# Fitting a nanobody to archaeal Rpo11

This site asks a binder to cover exposed hydrophobic side chains on a β-sheet while accommodating nearby charges of both signs and an adjoining proline-containing loop. Burying nonpolar surface is generally favorable, but any polar group buried along with it needs a partner to replace the water it loses.

The target is DNA-directed RNA polymerase subunit Rpo11 from a Nitrososphaerales archaeon: MMPNYLSKKDDVLEVRFVNEDIALADILHHELLKDEKVIFAGVAPSHPLLAENKLIIQSKGDPTKILLRSVERALATIKEMLDKTESILGKRGV

The starting binder is a 123-residue nanobody: QVQLVESGGGLVQAGGSLRLSCAASESISSFKLVGWFRQAPGPEREFVATIDLGYGSKYYRNSVKGRFTISRDNAKNTVYLQMNNMKPEDTAVYYCAANPGEDTILPEKYDYWGQGTQVTVSS

Predicted structure:
């Protein structure tokens, strides 16, 4: 889930993801579309032979900050799911 | 020497429709992206819509999503922008642009540009 390449201009950020699950890109895309400052967000394949996807963001304000808060929201969702699963399973060990 | 020629611009009343055409002097399948940008007086050209000619992906500026549709006709070597429910804010010079590289919405990454066609939406 590591970005390998970034391209930034004042209101546009393009981030490349390699060898990442498409489900993760979908989660981030979903969080970005909820943000009222986002002018455009999209996921594009960037290499047909590699598992590469490019996330493109255009926004009012700093798209890096918008991406970071979208990542934080995605992580919070994942953490909530983890906590519920652990509660159901009675948690690992004492 | 690729040349792009836009047509279909003009005057339309708010709520109306126009279809822009972008005809290429060479096969459009030699490009990765073909799309539309627009420029109102003042600021730089802004992204409107683009189509990835390999994957078929279509990208739209949020403010035009649901109103504008980008499409291609391989037999005519042409890309279209169907603009419905037009608003005065859509008034601009519309440019067709092409890029052989990666998908992008940055105008400086597009190597080929048409001359532009004026679209005016009256209230």
């Amino acid at each position: 889930m590591m970005p390998n390449y970034l391209s930034k201009k004042d209101d546009v950020l393009e981030v490349r993801f390699v060898n990442e699950d498409i489900a993760l890109a979908d989660i981030l895309h979903h969080e970005l579309l909820k943000d009222e400052k986002v002018i455009f967000a999209g996921v594009a394949p960037s290499h047909p032979l590699l598992a590469e996807n490019k996330l493109i963001i255009q926004s009012k304000g700093d798209p890096t900050k918008i991406l970071l808060r979208s990542v934080e929201r995605a992580l919070a969702t994942i953490k909530e799911m983890l906590d519920k699963t652990e509660s159901i399973l009675g948690k690992r060990g004492v | 020497q690729v040349q792009l020629v836009e047509s279909g611009g003009g005057l339309v009343q708010a709520g109306g429709s126009l279809r822009l055409s972008c005809a290429a002097s060479e096969s459009i399948s030699s490009f990765k992206l073909v799309g539309w940008f627009r420029q109102a007086p003042g600021p730089e050209r802004e992204f409107v819509a683009t189509i990835d000619l390999g994957y078929g992906s279509k990208y739209y500026r949020n403010s035009v999503k649901g109103r504008f549709t980008i499409s291609r006709d391989n037999a005519k070597n042409t890309v279209y922008l169907q603009m419905n429910n037009m608003k005065p804010e859509d008034t601009a010079v519309y440019y067709c642009a092409a890029n052989p590289g990666e998908d992008t919405i940055l105008p400086e990454k597009y190597d080929y540009w048409g001359q532009g066609t004026q679209v005016t939406v009256s209230s």

Numbering runs sequentially along each chain, without an antibody numbering scheme. All structures and outcomes here come from computation, and no affinity has been measured. Each variant is compared with the reference, the best design so far. Substitutions are always in the binder.

Initially, binder framework residues F47, R61 and N62 meet the target's V38–F40 stretch, CDR2 touches target F40, A44 and P45, and CDR3 lies across the sheet.

## 1. D103F

D103, in CDR3, rests against target A44 and makes a backbone hydrogen bond to target K54. With phenylalanine there, predicted affinity rises sharply.

F103 keeps both contacts and adds target F40 and I56. A ring probably suits this hydrophobic patch much better than a carboxylate, which is costly to desolvate. This variant becomes the reference.

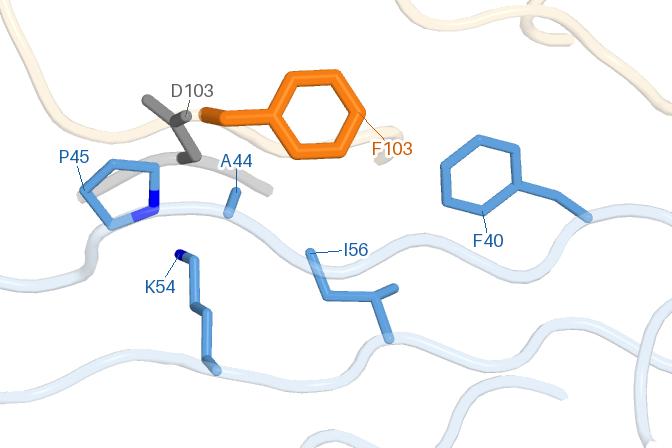
D103F near target F40, A44, K54 and I56, with the old side chain gray, the new one orange and target residues blue. The close-ups each come from a single predicted structure, whose polar contacts are dashed; a bond that most other predictions lack is treated as absent in the text.

## 2. E102H + F103Q

Binder E102 forms salt bridges with target R16 and K54, touches S46 and lies near the like-charged E14. F103 covers the hydrophobic patch. Replacing both is predicted to be very harmful.

No reliable binding pose emerges. Losing the negative charge and losing the ring are both plausible causes, and this variant cannot separate them.

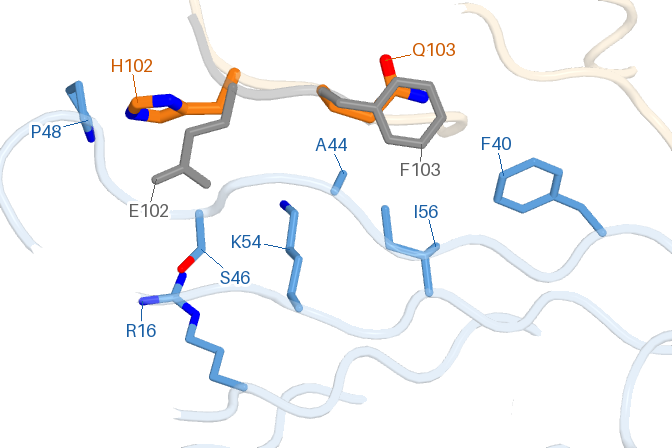
E102H + F103Q with target R16, F40, A44, K54 and I56.

## 3. Y59W + F103K + I105Y

All three original residues touch target F40. Y59 also reaches target A44, F103 reaches A44 and I56, and I105 reaches V12, I56 and Q58. Predicted affinity falls steeply.

The model cannot place this binder with confidence. A charge between two enlarged side chains may disrupt the hydrophobic cluster, though no single substitution can be blamed.

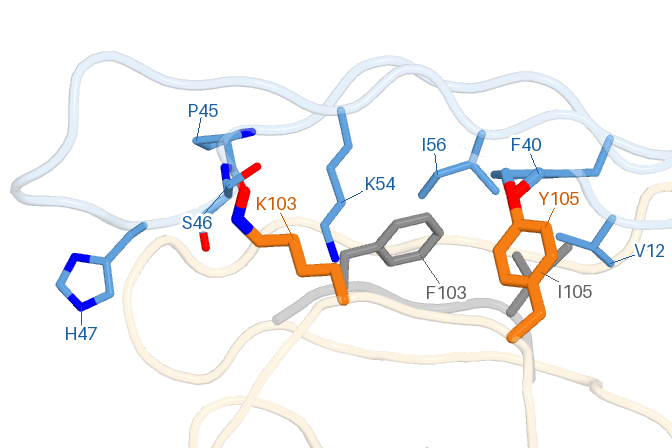
F103K and I105Y with target V12, F40, K54 and I56.

## 4. Y59L + E102Y

Y59 lies against target F40 and A44, while E102 pairs with target R16 and K54. Together, these substitutions are predicted to be strongly harmful.

The pose is again uncertain. Both failed variants at position 102 remove its charge, which hints that the salt bridges matter, but each also replaces an aromatic residue elsewhere.

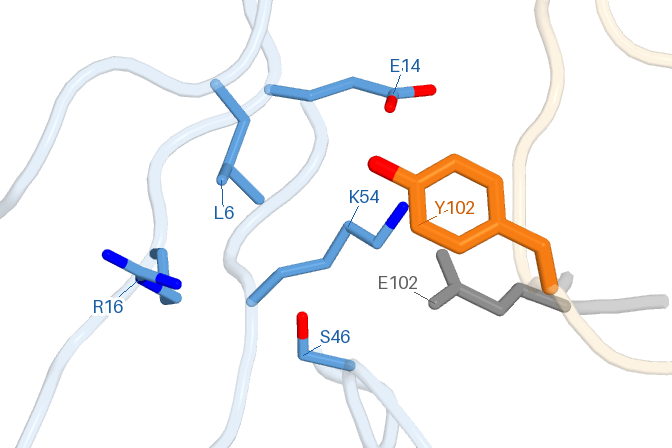
E102Y with target E14, R16, S46 and K54.

## 5. I105D + L106P

I105 sits among target V12, F40, I56 and Q58, and L106 also touches V12. Predicted affinity falls a long way.

There is no dependable pose to inspect. Aspartate would bring charge onto a largely nonpolar surface, and proline could distort CDR3 by restricting its backbone.

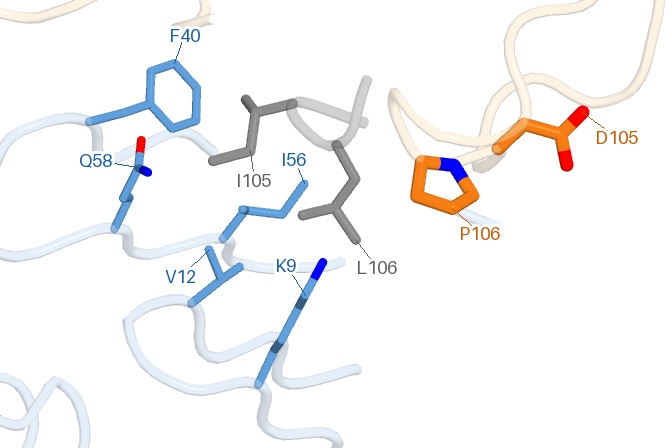
I105D + L106P laid onto the reference pose, with target K9, V12, F40, I56 and Q58.

## 6. K32N + D52Y

Neither K32 in CDR1 nor D52 in CDR2 contacts the target consistently. The pair is predicted to be helpful.

Y52 lies against target A44, P45 and P48 and hydrogen-bonds to the backbone of P45, S46 and H47. N32 touches target P48 and hydrogen-bonds to H47. Aromatic rings pack well on prolines, so engaging this loop probably explains the gain, although the two contributions are not separated. Both substitutions carry forward.

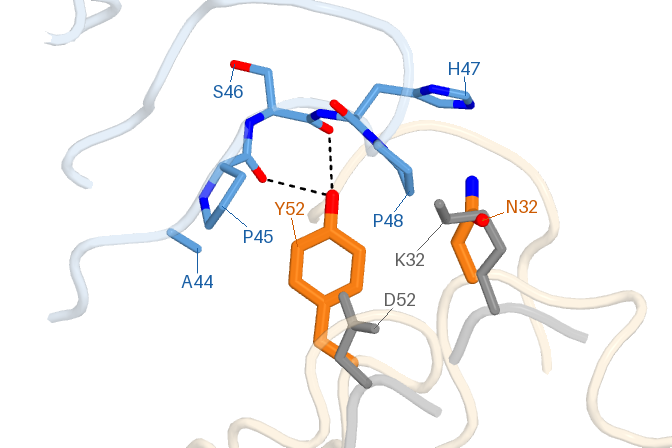
K32N + D52Y beside target A44, P45, S46, H47 and P48.

## 7. Y52W + L106F

Y52 grips the target's P45–P48 loop, and L106 touches target V12. With both enlarged, predicted affinity falls.

W52 still covers the loop but lacks the backbone hydrogen bonds, and N32 loses its bond to target H47. F106 finds nothing beyond V12. Either lost hydrogen bonding or poorly accommodated bulk could be responsible.

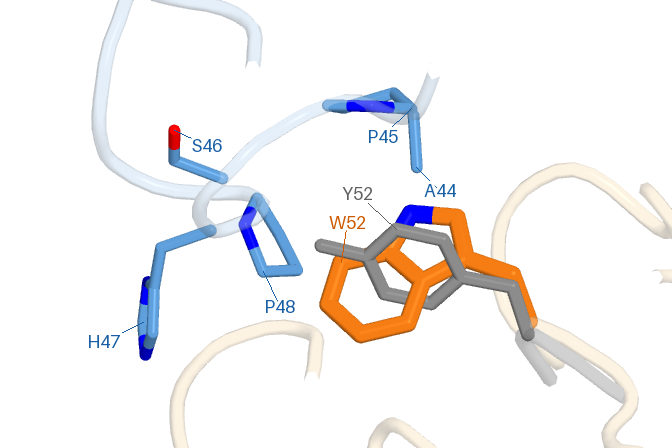
Y52W beside target A44, P45, S46, H47 and P48.

## 8. G54V + P100R + E108S

Binder G54 has no persistent contact, P100 grazes target H47, and E108 forms a salt bridge with target K9. Predicted affinity rises.

V54 now packs against target P48, R100 still only brushes H47, and S108 hydrogen-bonds to K9. Extra nonpolar coverage of the proline is a plausible benefit, but the credit belongs to the set. All three enter the reference.

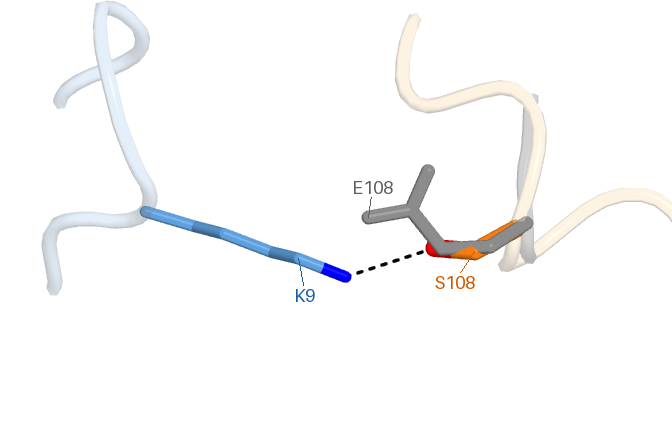
E108S beside target K9.

## 9. Y52D + G56S + N99T

Y52 covers the target loop, whereas binder G56 and N99 make no regular contact. This combination is predicted to be harmful.

None of the new residues engages the target, and binder N32, V54 and Y55 all lose target P48. Removing the ring seems the likeliest cause, since it may also position its neighbors.

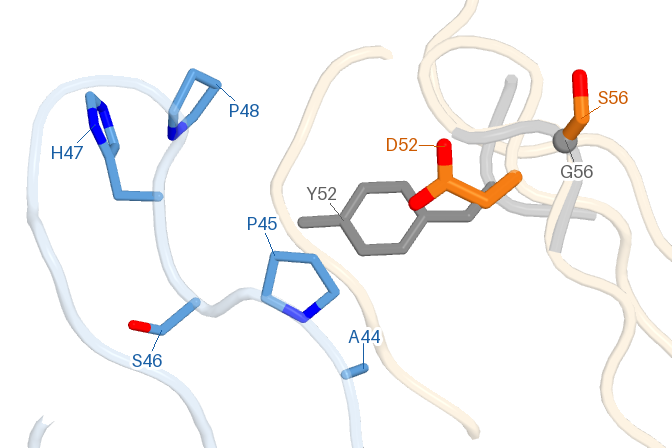
Y52D and G56S with target A44, P45, S46, H47 and P48.

## 10. G56S + K58L + N99T

Binder G56, K58 and N99 all lack steady target contacts. Changing them is predicted to be harmless, with no clear gain, so the reference stays.

The replacements also remain out of contact, though R100 gains a backbone hydrogen bond to target H47. Tolerance of G56S and N99T here points toward Y52D as the problem in variant 9.

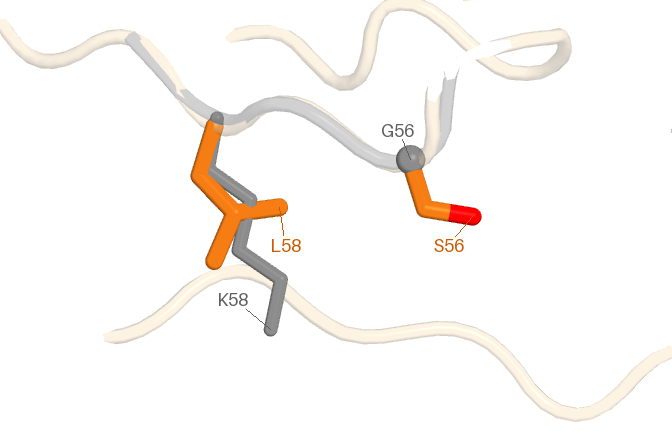
G56S and K58L, with no target residue close enough to draw.

## 11. I105M

In the current reference, I105 contacts target F40, I56 and Q58. Methionine makes predicted affinity fall.

M105 keeps all three partners and adds target V12, so the contacts do not explain the loss. Perhaps compact, branched isoleucine fits better, or pays less to be immobilized than flexible methionine.

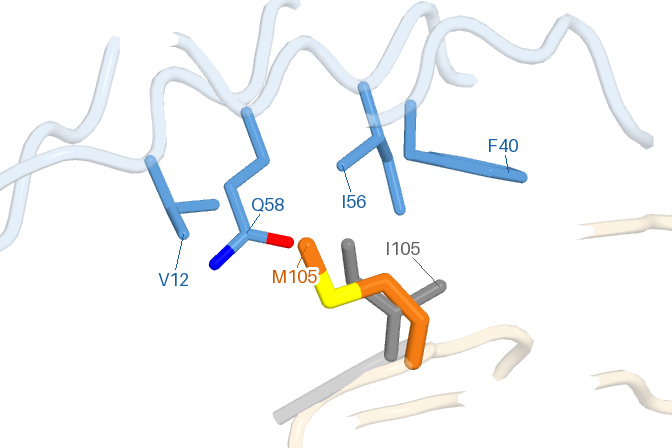
I105M among target V12, F40, I56 and Q58.

## 12. Y52D + F103H

Y52 holds the target loop. F103 packs against target A44 and I56, with backbone hydrogen bonds to S46 and K54. The predicted harm from this pair is large.

D52 scarcely reaches target P45. H103 retains A44 and the backbone bonds but loses I56. The variant thus gives up nonpolar packing on both the loop and the sheet, which preserved backbone bonds apparently cannot offset.

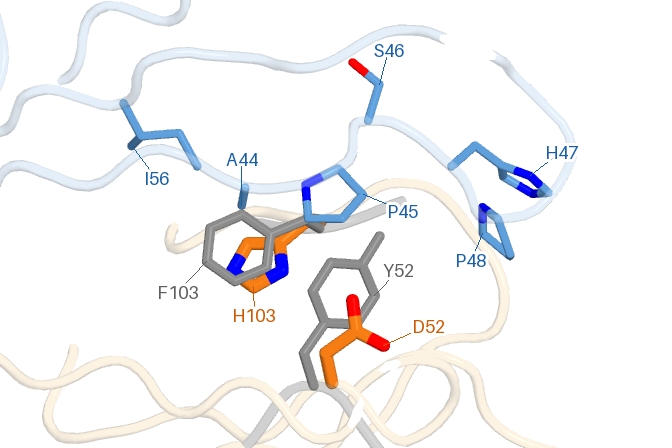
Y52D + F103H with target A44, P45, S46, P48 and I56.

## 13. K109D

K109, in CDR3, has no lasting target contact. Reversing its charge leaves predicted affinity essentially unchanged, and the reference is kept.

D109 comes near the like-charged target E14. The lack of a clear penalty suggests that this peripheral position stays solvated enough to soften the repulsion.

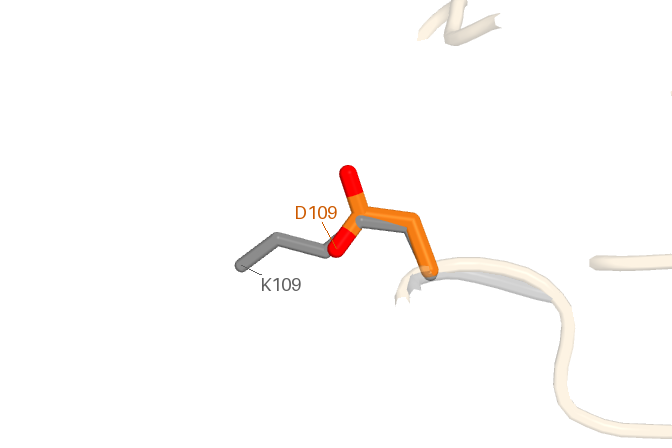
K109D, with no target residue close enough to draw.

## 14. Y52I + V54E

Y52 spans target A44, P45 and P48 and bonds to the loop backbone, while binder V54 rests on P48. Predicted affinity falls with these replacements.

I52 only skims target A44 and P45, and E54 hardly meets P48. Isoleucine lacks the ring's reach and a hydrogen-bonding side chain, and glutamate is a poor partner for proline, so either may contribute.

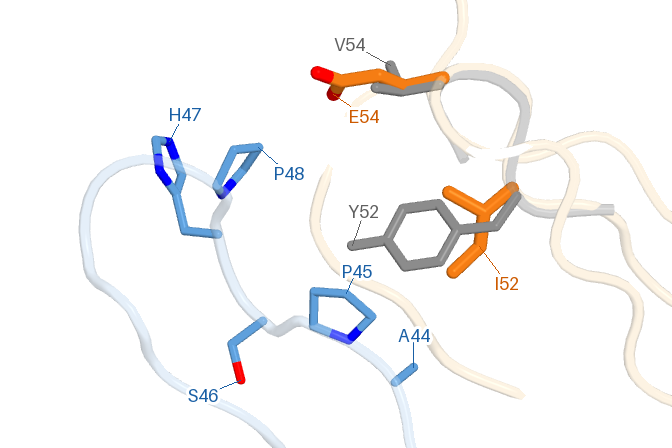
Y52I + V54E beside target A44, P45, S46, H47 and P48.

## 15. T104L + L106S + S108T

T104 lightly touches target E14 and I56, L106 packs on V12, and S108 hydrogen-bonds to K9. The trio is predicted to be severely harmful.

L104 makes only marginal contacts, while S106 and T108 disengage. Farther away, binder N32 and V54 lose target P48. Weakening this end of CDR3 may shift the whole binder, but the individual effects are unresolved.

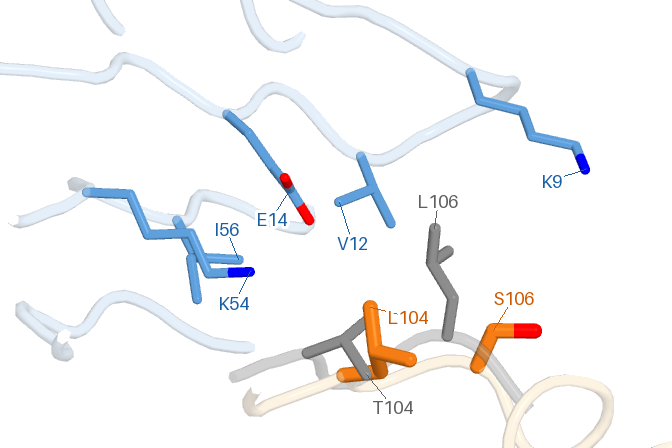
T104L and L106S with target K9, V12, E14, K54 and I56.

## 16. Y52W

Y52 packs on the target loop and hydrogen-bonds to the backbone of P45 and H47. On its own, tryptophan is predicted to be harmless but no better, so tyrosine stays.

W52 covers target P45, H47 and P48 and bonds to the P45 backbone. Either large polar aromatic evidently serves. This casts suspicion on L106F in variant 7, although that variant had a different reference.

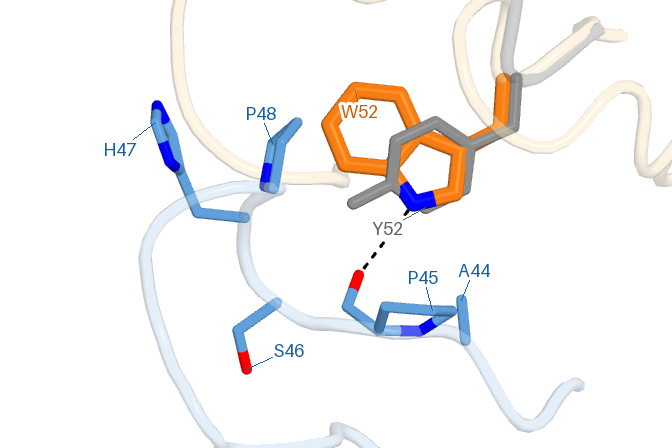
Y52W with target A44, P45, S46, H47 and P48.

## 17. Y52D

This substitution alone returns the loop-binding Y52 to the starting aspartate. Predicted affinity falls.

D52 makes no stable contact, binder N32 and V54 lose target P48, and Y59 loses a hydrogen bond to the target V43 backbone. This isolates the value of position 52 and suggests that its ring supports the surrounding contacts.

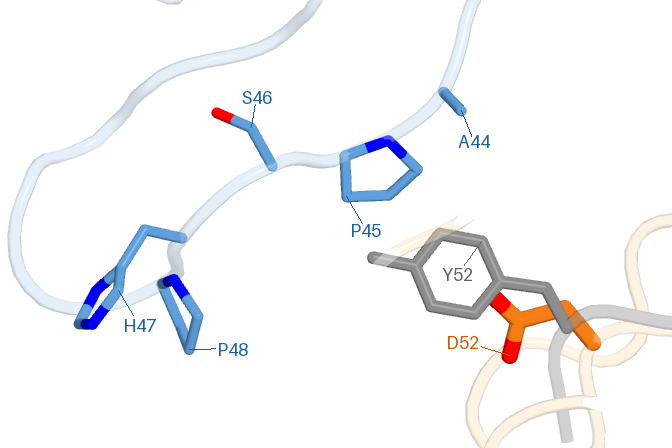
Y52D with target A44, P45, S46, H47 and P48.

## What this target wants from a binder

The best design is variant 8, carrying K32N + D52Y + G54V + P100R + D103F + E108S. Its modelled interface is confident, and its predicted affinity is far above that of the start.

Its sequence is: QVQLVESGGGLVQAGGSLRLSCAASESISSFNLVGWFRQAPGPEREFVATIYLVYGSKYYRNSVKGRFTISRDNAKNTVYLQMNNMKPEDTAVYYCAANRGEFTILPSKYDYWGQGTQVTVSS

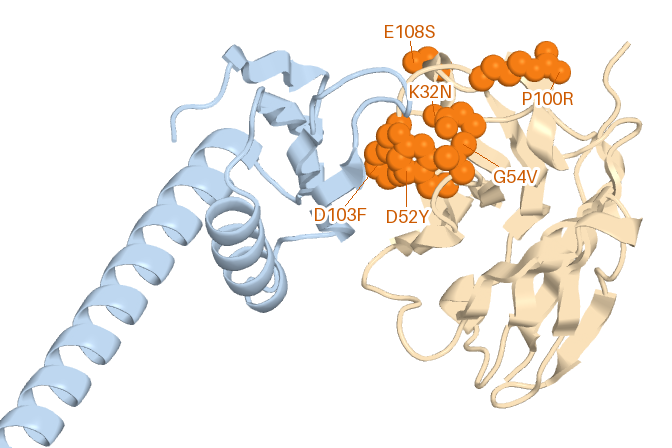
The final complex, with the target pale blue, the binder pale orange and side chains that differ from the start shown as orange spheres.

The predictions most clearly favor phenylalanine at binder position 103 against target A44 and I56, tyrosine or tryptophan at 52 on the target's P45–P48 loop, and isoleucine over methionine at 105 beside target F40.

Evidence from combined substitutions also favors keeping E102 for target R16 and K54, Y59 for F40 and A44, and L106 for V12. N32 and V54 add coverage of target P48, and S108 provides a polar partner for K9. Framework F47, R61 and N62 still meet target V38–F40 but are untested. Binder positions 56, 58, 99 and 109 tolerate the changes tried.

The predictions argue against charged or polar replacements at 103 and 105, against smaller nonaromatic residues at 52, and against assuming that an additional contact means a better fit.